# Antibody swaps against a bacterial DUF1559 protein

The starting design is an antibody Fv whose heavy chain (HC) and light chain (LC) sit across strands and loops of a bacterial DUF1559 domain-containing protein. All structures and binding outcomes here are computed, not measured.

Target: MGSFSDYAENKILDHLFGKGNYTPPTIYVGLSTTDPGDSGAGLSEPSGNGYARVVTTPADWNAAAGGLLDNAHAITLGPATGDWGTLTHFALFDAAGGGHLLLHGALVHPKTIESGDSARFAGGELTVTLD

Starting design: VH: QVQLVQSGAEVKKPGSSVKVSCKASGYTFNKYSIEWVRQAPGQGLEWMGIIYISSGRTDYNQRFKGRVTITADESTSTAYMELSSLRSEDTAVYYCARLGYQSGTYLELWGQGTLVTVSS VL: DIVMTQTPLSLSVTPGQPASISCRSSQSLVVPDGFTDLHWYLQKPGQSPQLLIYEVSNRASGVPDRFSGSGSGTDFTLKISRVEAEDVGVYYCMQRFQKEITFGQGTKLEIK

Backbone model:
Amino acid sequence: MGSFSDYAENKILDHLFGKGNYTPPTIYVGLSTTDPGDSGAGLSEPSGNGYARVVTTPADWNAAAGGLLDNAHAITLGPATGDWGTLTHFALFDAAGGGHLLLHGALVHPKTIESGDSARFAGGELTVTLD
Amino acid sequence: QVQLVQSGAEVKKPGSSVKVSCKASGYTFNKYSIEWVRQAPGQGLEWMGIIYISSGRTDYNQRFKGRVTITADESTSTAYMELSSLRSEDTAVYYCARLGYQSGTYLELWGQGTLVTVSS
Amino acid sequence: DIVMTQTPLSLSVTPGQPASISCRSSQSLVVPDGFTDLHWYLQKPGQSPQLLIYEVSNRASGVPDRFSGSGSGTDFTLKISRVEAEDVGVYYCMQRFQKEITFGQGTKLEIK
């Protein structure tokens, strides 16, 4: 289950209350070996070894229902060219590098990614909620 | 050895419920999901749903919405599938299954199957 | 739901002869990540299903090289170059483009 970052929550609130428009960003999927937290202070992305965030389009995501949204079909990061460690969380960003953390969530199962492996998430495995 | 062992055959009356167990051994139970597939006599395979053991999240085939409940007990490495409001057309062999590896999308490890017969 | 249609539904083959099974999906199975989650299973009499081919064309461990898979988009084919007695059973294609799995209706292969 995913959670909105502090940055994204503020952007959504400002948009709804007319304090500033928030244009839907391009969503990039990344991975973390630790819980990023709502501030993103705990974010720990793999570095090197073939790791890169993956860009998505609106077609990669189902429409929200009941405050829940998930990936419509598989999303793959990799292949790794060396160890990424044990990934425990996914994270959504507005840029291929740097940028802002938008959402984060625990993976349905932790994944240990070694050289030659890919981290592939079947439809429904990347799930975010707004409660 | 990596295996899924299911509970024995059951005979049920229409309108009742059945709960089939699937005990996993030989691997770390919460690193994989467990999925359920059924097969009516002489018929094909029908996916029922999935439980992600680590999170407890479930997804169901919409054809069974409201009638199927999939659960798991990590302490006994056992998954369960409960089907309620049974009808004669629910007579089938029920399989639990698991992916061959975590990043796959195909079921490779299968239980032996559990025959559930629904008759008055 | 993505409907998977197999043809033929029944196949009777003389040992040593080739066999071909077609599987058609109601929509494209090509995932933007470049994979196609189309898989083939064999269910021998009295047994649980067993994986034959994963991701269109990759043989599962222990599967003889006389089994091959091909196809793209909506049309897929399983071929057995030389049918043997141990190949008897029901063949299913299976897709997982989205989170839900659907199977073809099965093709029963028998020996003449």

Numbering is sequential along each chain. Binder residues carry HC or LC, and unprefixed residues are the target's.

HC Y52 lies against V108, H109 and E125, while LC V31 and LC P32 cover H73. LC D33 and LC D37 both form salt bridges with R120. Each variant is made from, and compared with, the incumbent, the best design so far.

## HC Q102L

Problem: HC Q102, in CDR-H3, hydrogen-bonds to the P110 backbone and, through its own backbone, to K111. How would you characterise binding with leucine?

Solution: Predicted binding improves, making this the incumbent. Leucine keeps the K111 bond and packs against D117, while HC Y101 gains a bond to the T112 backbone. The loop probably seats better.

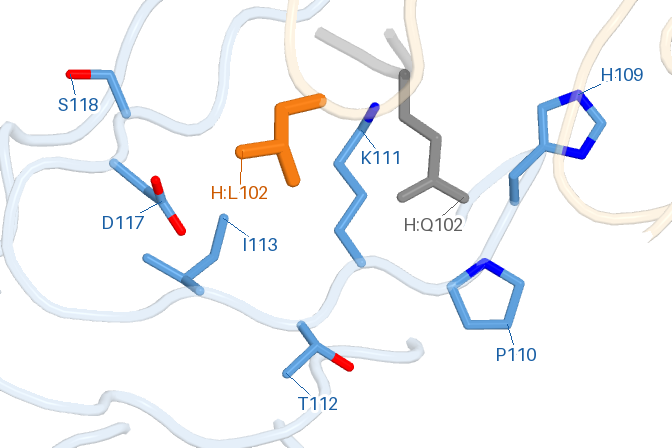
HC Q102L near P110, K111 and D117, with the old side chain gray, the new orange and target residues blue. The close-ups each come from a single predicted structure, whose polar contacts are dashed; the text follows the consensus of the predictions, so the two can differ.

## LC V31T and LC K99E

Problem: LC V31 rests on H73 and A74, and LC K99 forms a salt bridge with D70. Does this variant bind more tightly or more loosely?

Solution: Far more loosely, by prediction, and no reliable pose emerges. Glutamate probably repels D70, though the polar threonine may contribute.

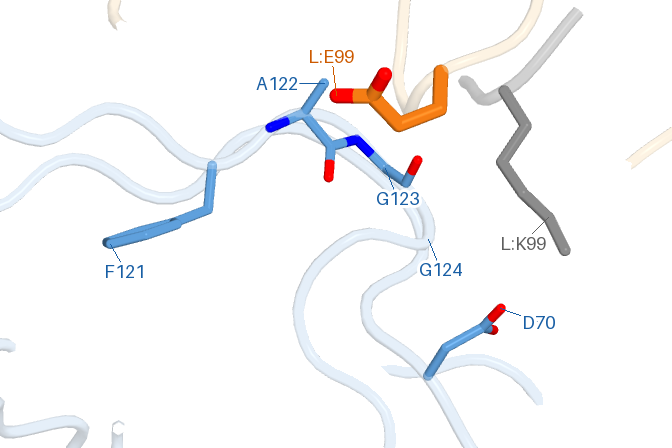
LC K99E near D70 and G123, overlaid on the earlier design's pose.

## HC R57I and LC F35Y

Problem: HC R57 pairs with D70 and hydrogen-bonds to T127 and the G124 backbone. LC F35 lies against T76 and R120. What happens to binding?

Solution: It is predicted to fall sharply. Tyrosine preserves the ring's contacts, but isoleucine only grazes V108, so losing arginine's polar network is the likelier cause.

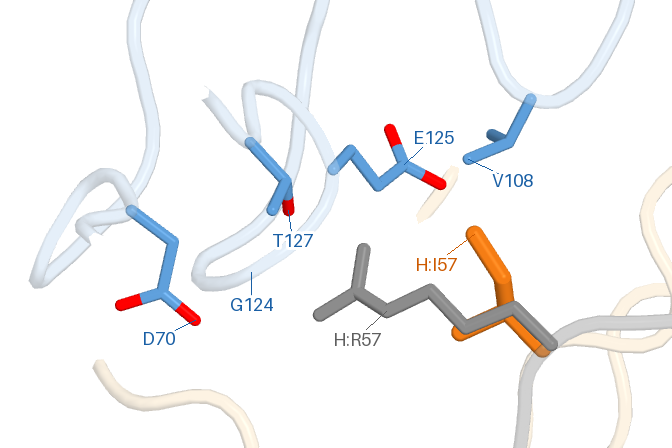
HC R57I with D70, G124 and T127.

## HC L102I

Problem: HC L102 touches D117 and bonds to K111 through its backbone. Is its isomer beneficial, detrimental or neutral?

Solution: Detrimental, as modelled. Isoleucine merely brushes K111, and HC Y101 loses its T112 bond. Branching nearer the backbone may shift the loop.

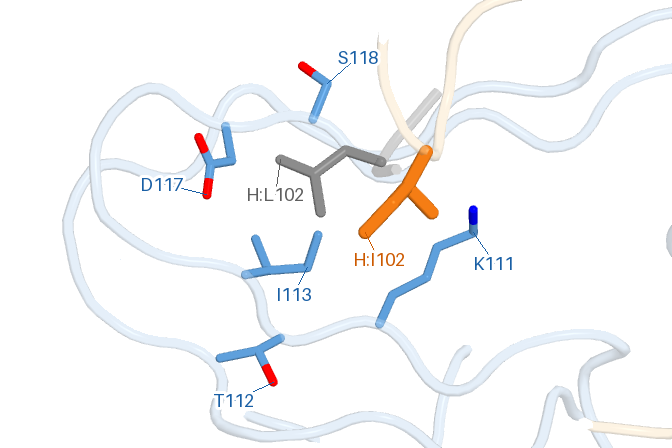
HC L102I beside K111, T112 and D117.

## HC S103N and LC F35Y

Problem: HC S103 skims R120, while LC F35 lies against T76 and R120. How would you characterise this variant's binding?

Solution: Predicted binding is about unchanged, so the incumbent stays. Asparagine packs against R120 and tyrosine keeps the ring's contacts, but HC Y52 leaves H109 and E125. Gains and losses may cancel.

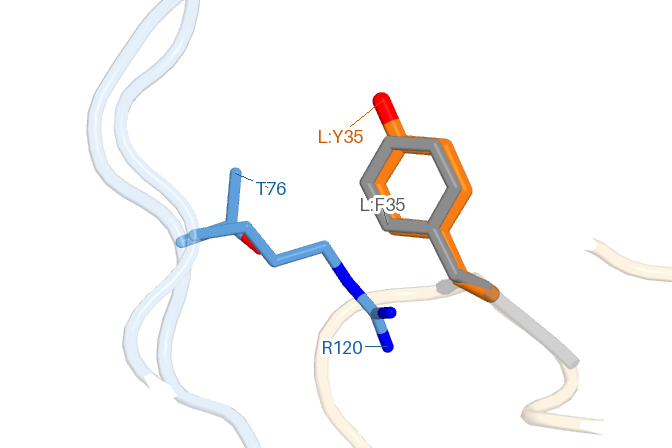
LC F35Y beside T76 and R120.

## LC D33L

Problem: LC D33, in CDR-L1, lies along A74 to T76, hydrogen-bonding to T76 and pairing with R120. Does leucine tighten or loosen binding?

Solution: Computed binding is much looser. Leucine meets V54 instead, and LC D37 also loses its R120 bridge. A hydrocarbon apparently cannot replace this carboxylate.

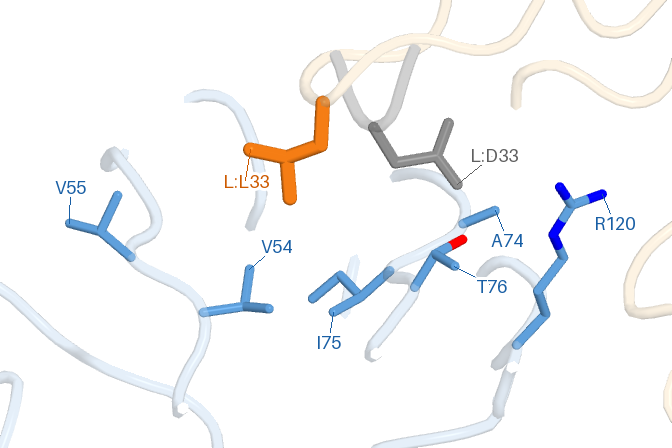
LC D33L with V54, T76 and R120.

## LC F97L and LC Q98L

Problem: In CDR-L3, LC F97 lightly touches A72 to A74, and LC Q98 just reaches A72. What do two leucines do to binding?

Solution: It is expected to drop. LC L98 settles against A72, but HC Y52 loses H109, and HC D59 nears the like-charged D70. These shifts may outweigh the added packing.

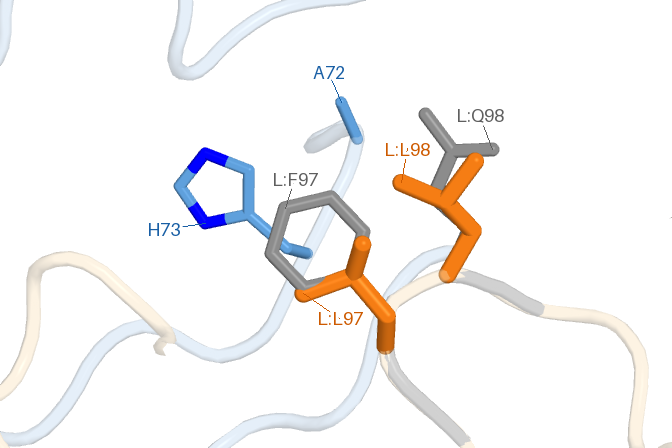
LC F97L and LC Q98L beside A72 and H73.

## HC N30S and LC D33N

Problem: HC N30 grazes H109, and LC D33 bonds to T76 and R120. Is this pair of swaps beneficial, detrimental or neutral?

Solution: Detrimental, by prediction. Serine brushes V108, while asparagine touches T76 without the hydrogen bond or salt bridge. As with leucine there, the missing charge is a plausible cause, though it is not isolated here.

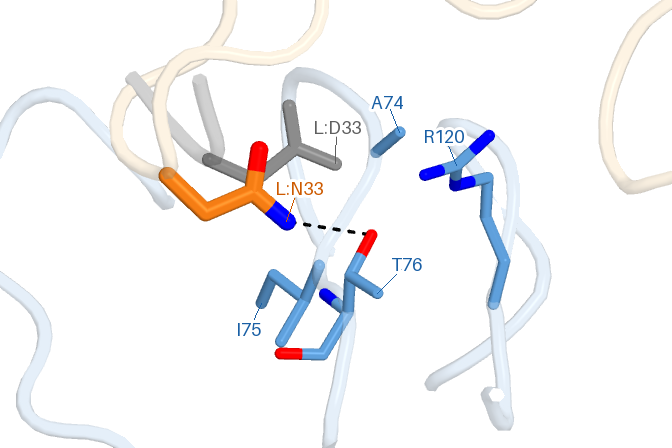
LC D33N near T76 and R120.

## HC S103Y

Problem: HC S103 makes only glancing contact with R120. How would you characterise binding with tyrosine?

Solution: Predicted binding is severely impaired, with no dependable pose. Since asparagine is tolerated here, the much larger ring probably lacks room.

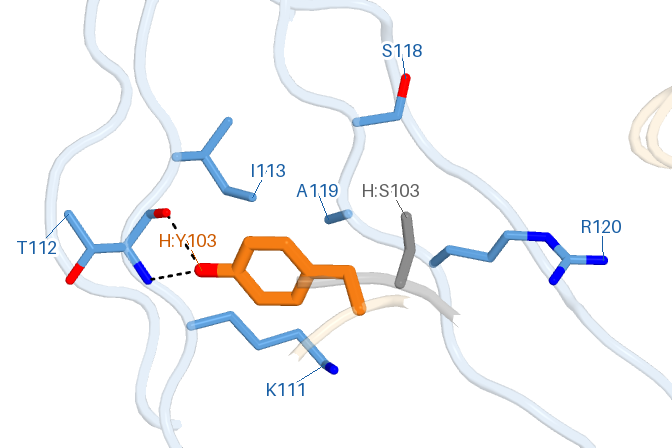
HC S103Y with K111, S118 and R120.

## LC F97L and LC Q98Y

Problem: LC F97 skims A72 to A74, and LC Q98 skims A72. Does this variant bind more tightly or more loosely?

Solution: More tightly, as modelled, and both swaps enter the incumbent. Leucine packs against H73. Tyrosine hydrogen-bonds to N62 and D70 and lies against D70, A72 and G123. It alone distinguishes this variant from the double leucine, suggesting that a ring with a hydroxyl suits this partly polar patch.

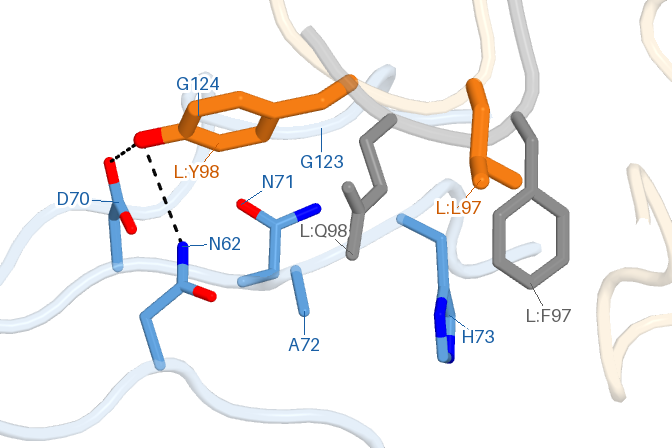
LC F97L and LC Q98Y with N62, D70 and H73.

## HC R57Q and HC Y101R

Problem: HC R57 and HC Y101 hydrogen-bond to the backbones of G124 and T112, respectively. What happens to binding?

Solution: It is predicted to fall steeply, and no trustworthy pose remains. Both anchors may be lost, but the swaps' effects cannot be separated.

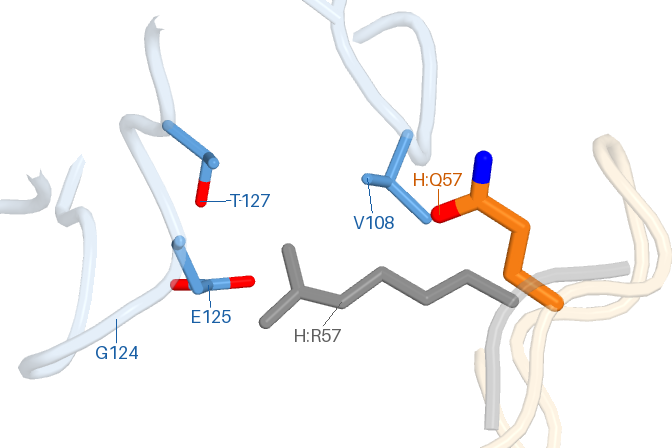
HC R57Q near G124 and T127.

## HC S54V and HC Y101N

Problem: HC S54, in CDR-H2, rests on H109, and HC Y101 bonds to T112. Is this variant beneficial, detrimental or neutral?

Solution: Detrimental, as computed. Neither new residue holds a lasting contact, and HC L102 loses I113 and D117. Asparagine may be too short to replace tyrosine, though valine could share the blame.

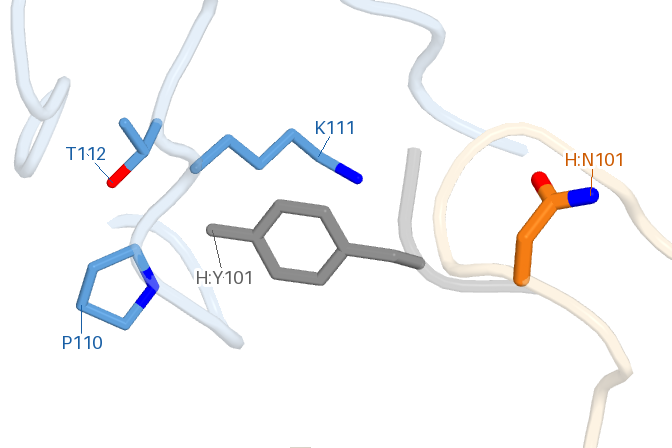
HC Y101N beside P110, K111 and T112.

## HC S54Y and HC T105W

Problem: HC S54 touches H109, while HC T105 grazes R120 and A122. How would you characterise binding with two aromatics?

Solution: Predicted binding is impaired. Tyrosine packs against H109 and P110, and tryptophan against A122 and E125. These added contacts do not explain the decline.

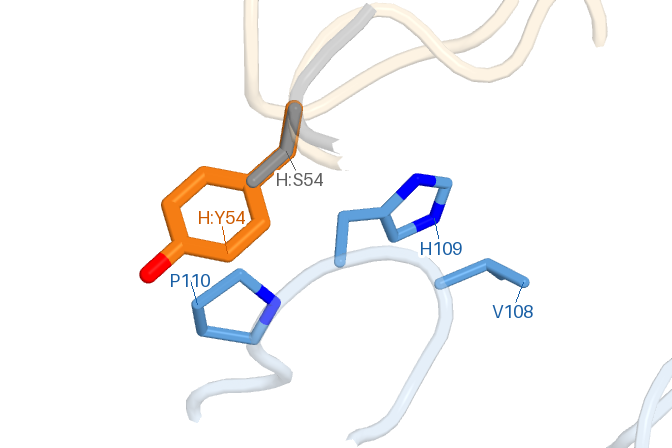
HC S54Y beside H109 and P110.

## LC V31D and LC L97V

Problem: LC V31 covers H73 and A74, and LC L97 also meets H73. Is binding tighter or looser after these swaps?

Solution: Looser, by prediction. Aspartate gains bonds to H73, the A74 backbone and R120, but valine scarcely reaches H73, and LC Y98 loses its N62 bond. Lost packing or the cost of burying a charge may outweigh the gains.

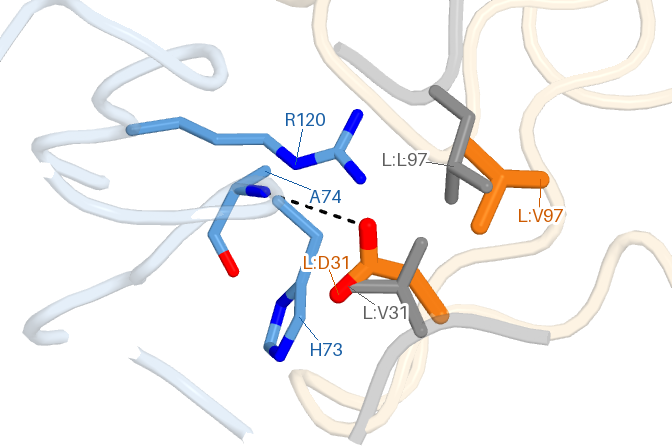
LC V31D and LC L97V with H73, A74 and R120.

## LC L97Y

Problem: LC L97 sits against H73. What happens to binding with tyrosine?

Solution: It is expected to stay about level, so leucine remains. Tyrosine only brushes A72 to A74, suggesting that close packing here is not essential.

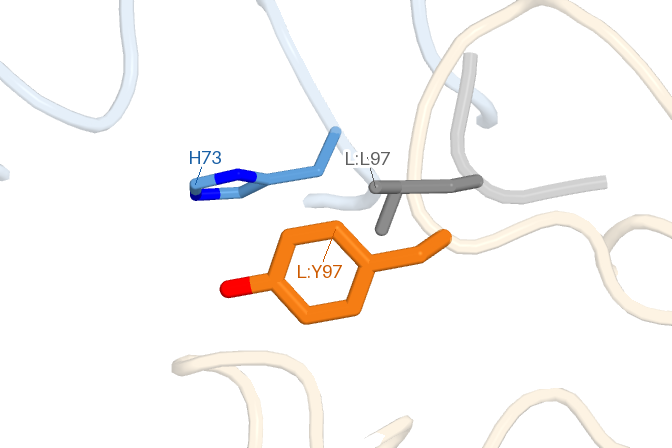
LC L97Y beside H73.

## HC I53T and HC S54L

Problem: HC I53 has no persistent target contact, and HC S54 rests on H109. Is this variant beneficial, detrimental or neutral?

Solution: Beneficial, as predicted, and both swaps are kept. Leucine covers H109 and P110, threonine grazes H109, and HC N30 and HC S33 gain hydrogen bonds to H109. Tyrosine at HC 54 reaches the same two residues in a poorer variant, so the gain may lie in the fit around H109. Neither swap earns sole credit.

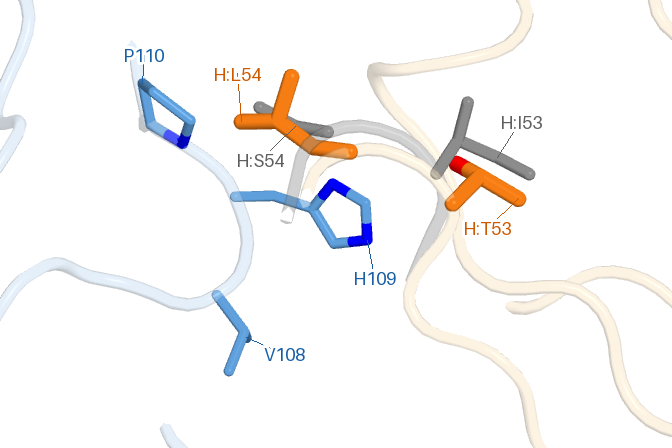
HC I53T and HC S54L with V108, H109 and P110.

## HC I53T, S54L and Q102L with LC F97L and Q98Y

The best design overall carries these five swaps. It ranks far above the start in predicted binding, with a confidently modelled interface.

Final design: VH: QVQLVQSGAEVKKPGSSVKVSCKASGYTFNKYSIEWVRQAPGQGLEWMGIIYTLSGRTDYNQRFKGRVTITADESTSTAYMELSSLRSEDTAVYYCARLGYLSGTYLELWGQGTLVTVSS VL: DIVMTQTPLSLSVTPGQPASISCRSSQSLVVPDGFTDLHWYLQKPGQSPQLLIYEVSNRASGVPDRFSGSGSGTDFTLKISRVEAEDVGVYYCMQRLYKEITFGQGTKLEIK

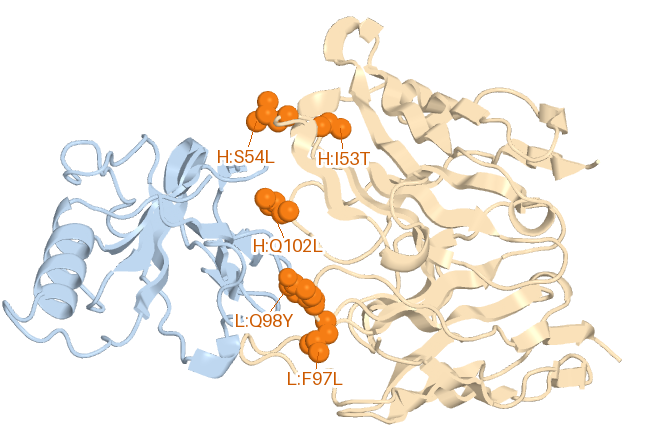
The final complex, with the target pale blue, the binder pale orange and side chains that differ from the start as orange spheres.

## What this target wants

The predictions favor acidic side chains around R120, especially LC D33, joined by LC D37 and LC E55. Near D70 and G124, they favor tyrosine at LC 98 and keeping the basic HC R57 and LC K99. Along H109 to D117, they favor leucine at HC 102, tyrosine at HC 101, and leucine at HC 54 paired with threonine at HC 53. Near H73, they favor keeping LC V31, with leucine or tyrosine at LC 97.

They argue against uncharged replacements for LC D33, isoleucine at HC 102 and a bulky ring at HC 103. Paired swaps also cast doubt on an acid at LC 99 and tryptophan at HC 105. Extra contacts alone do not ensure tighter predicted binding, so check what each swap disturbs elsewhere.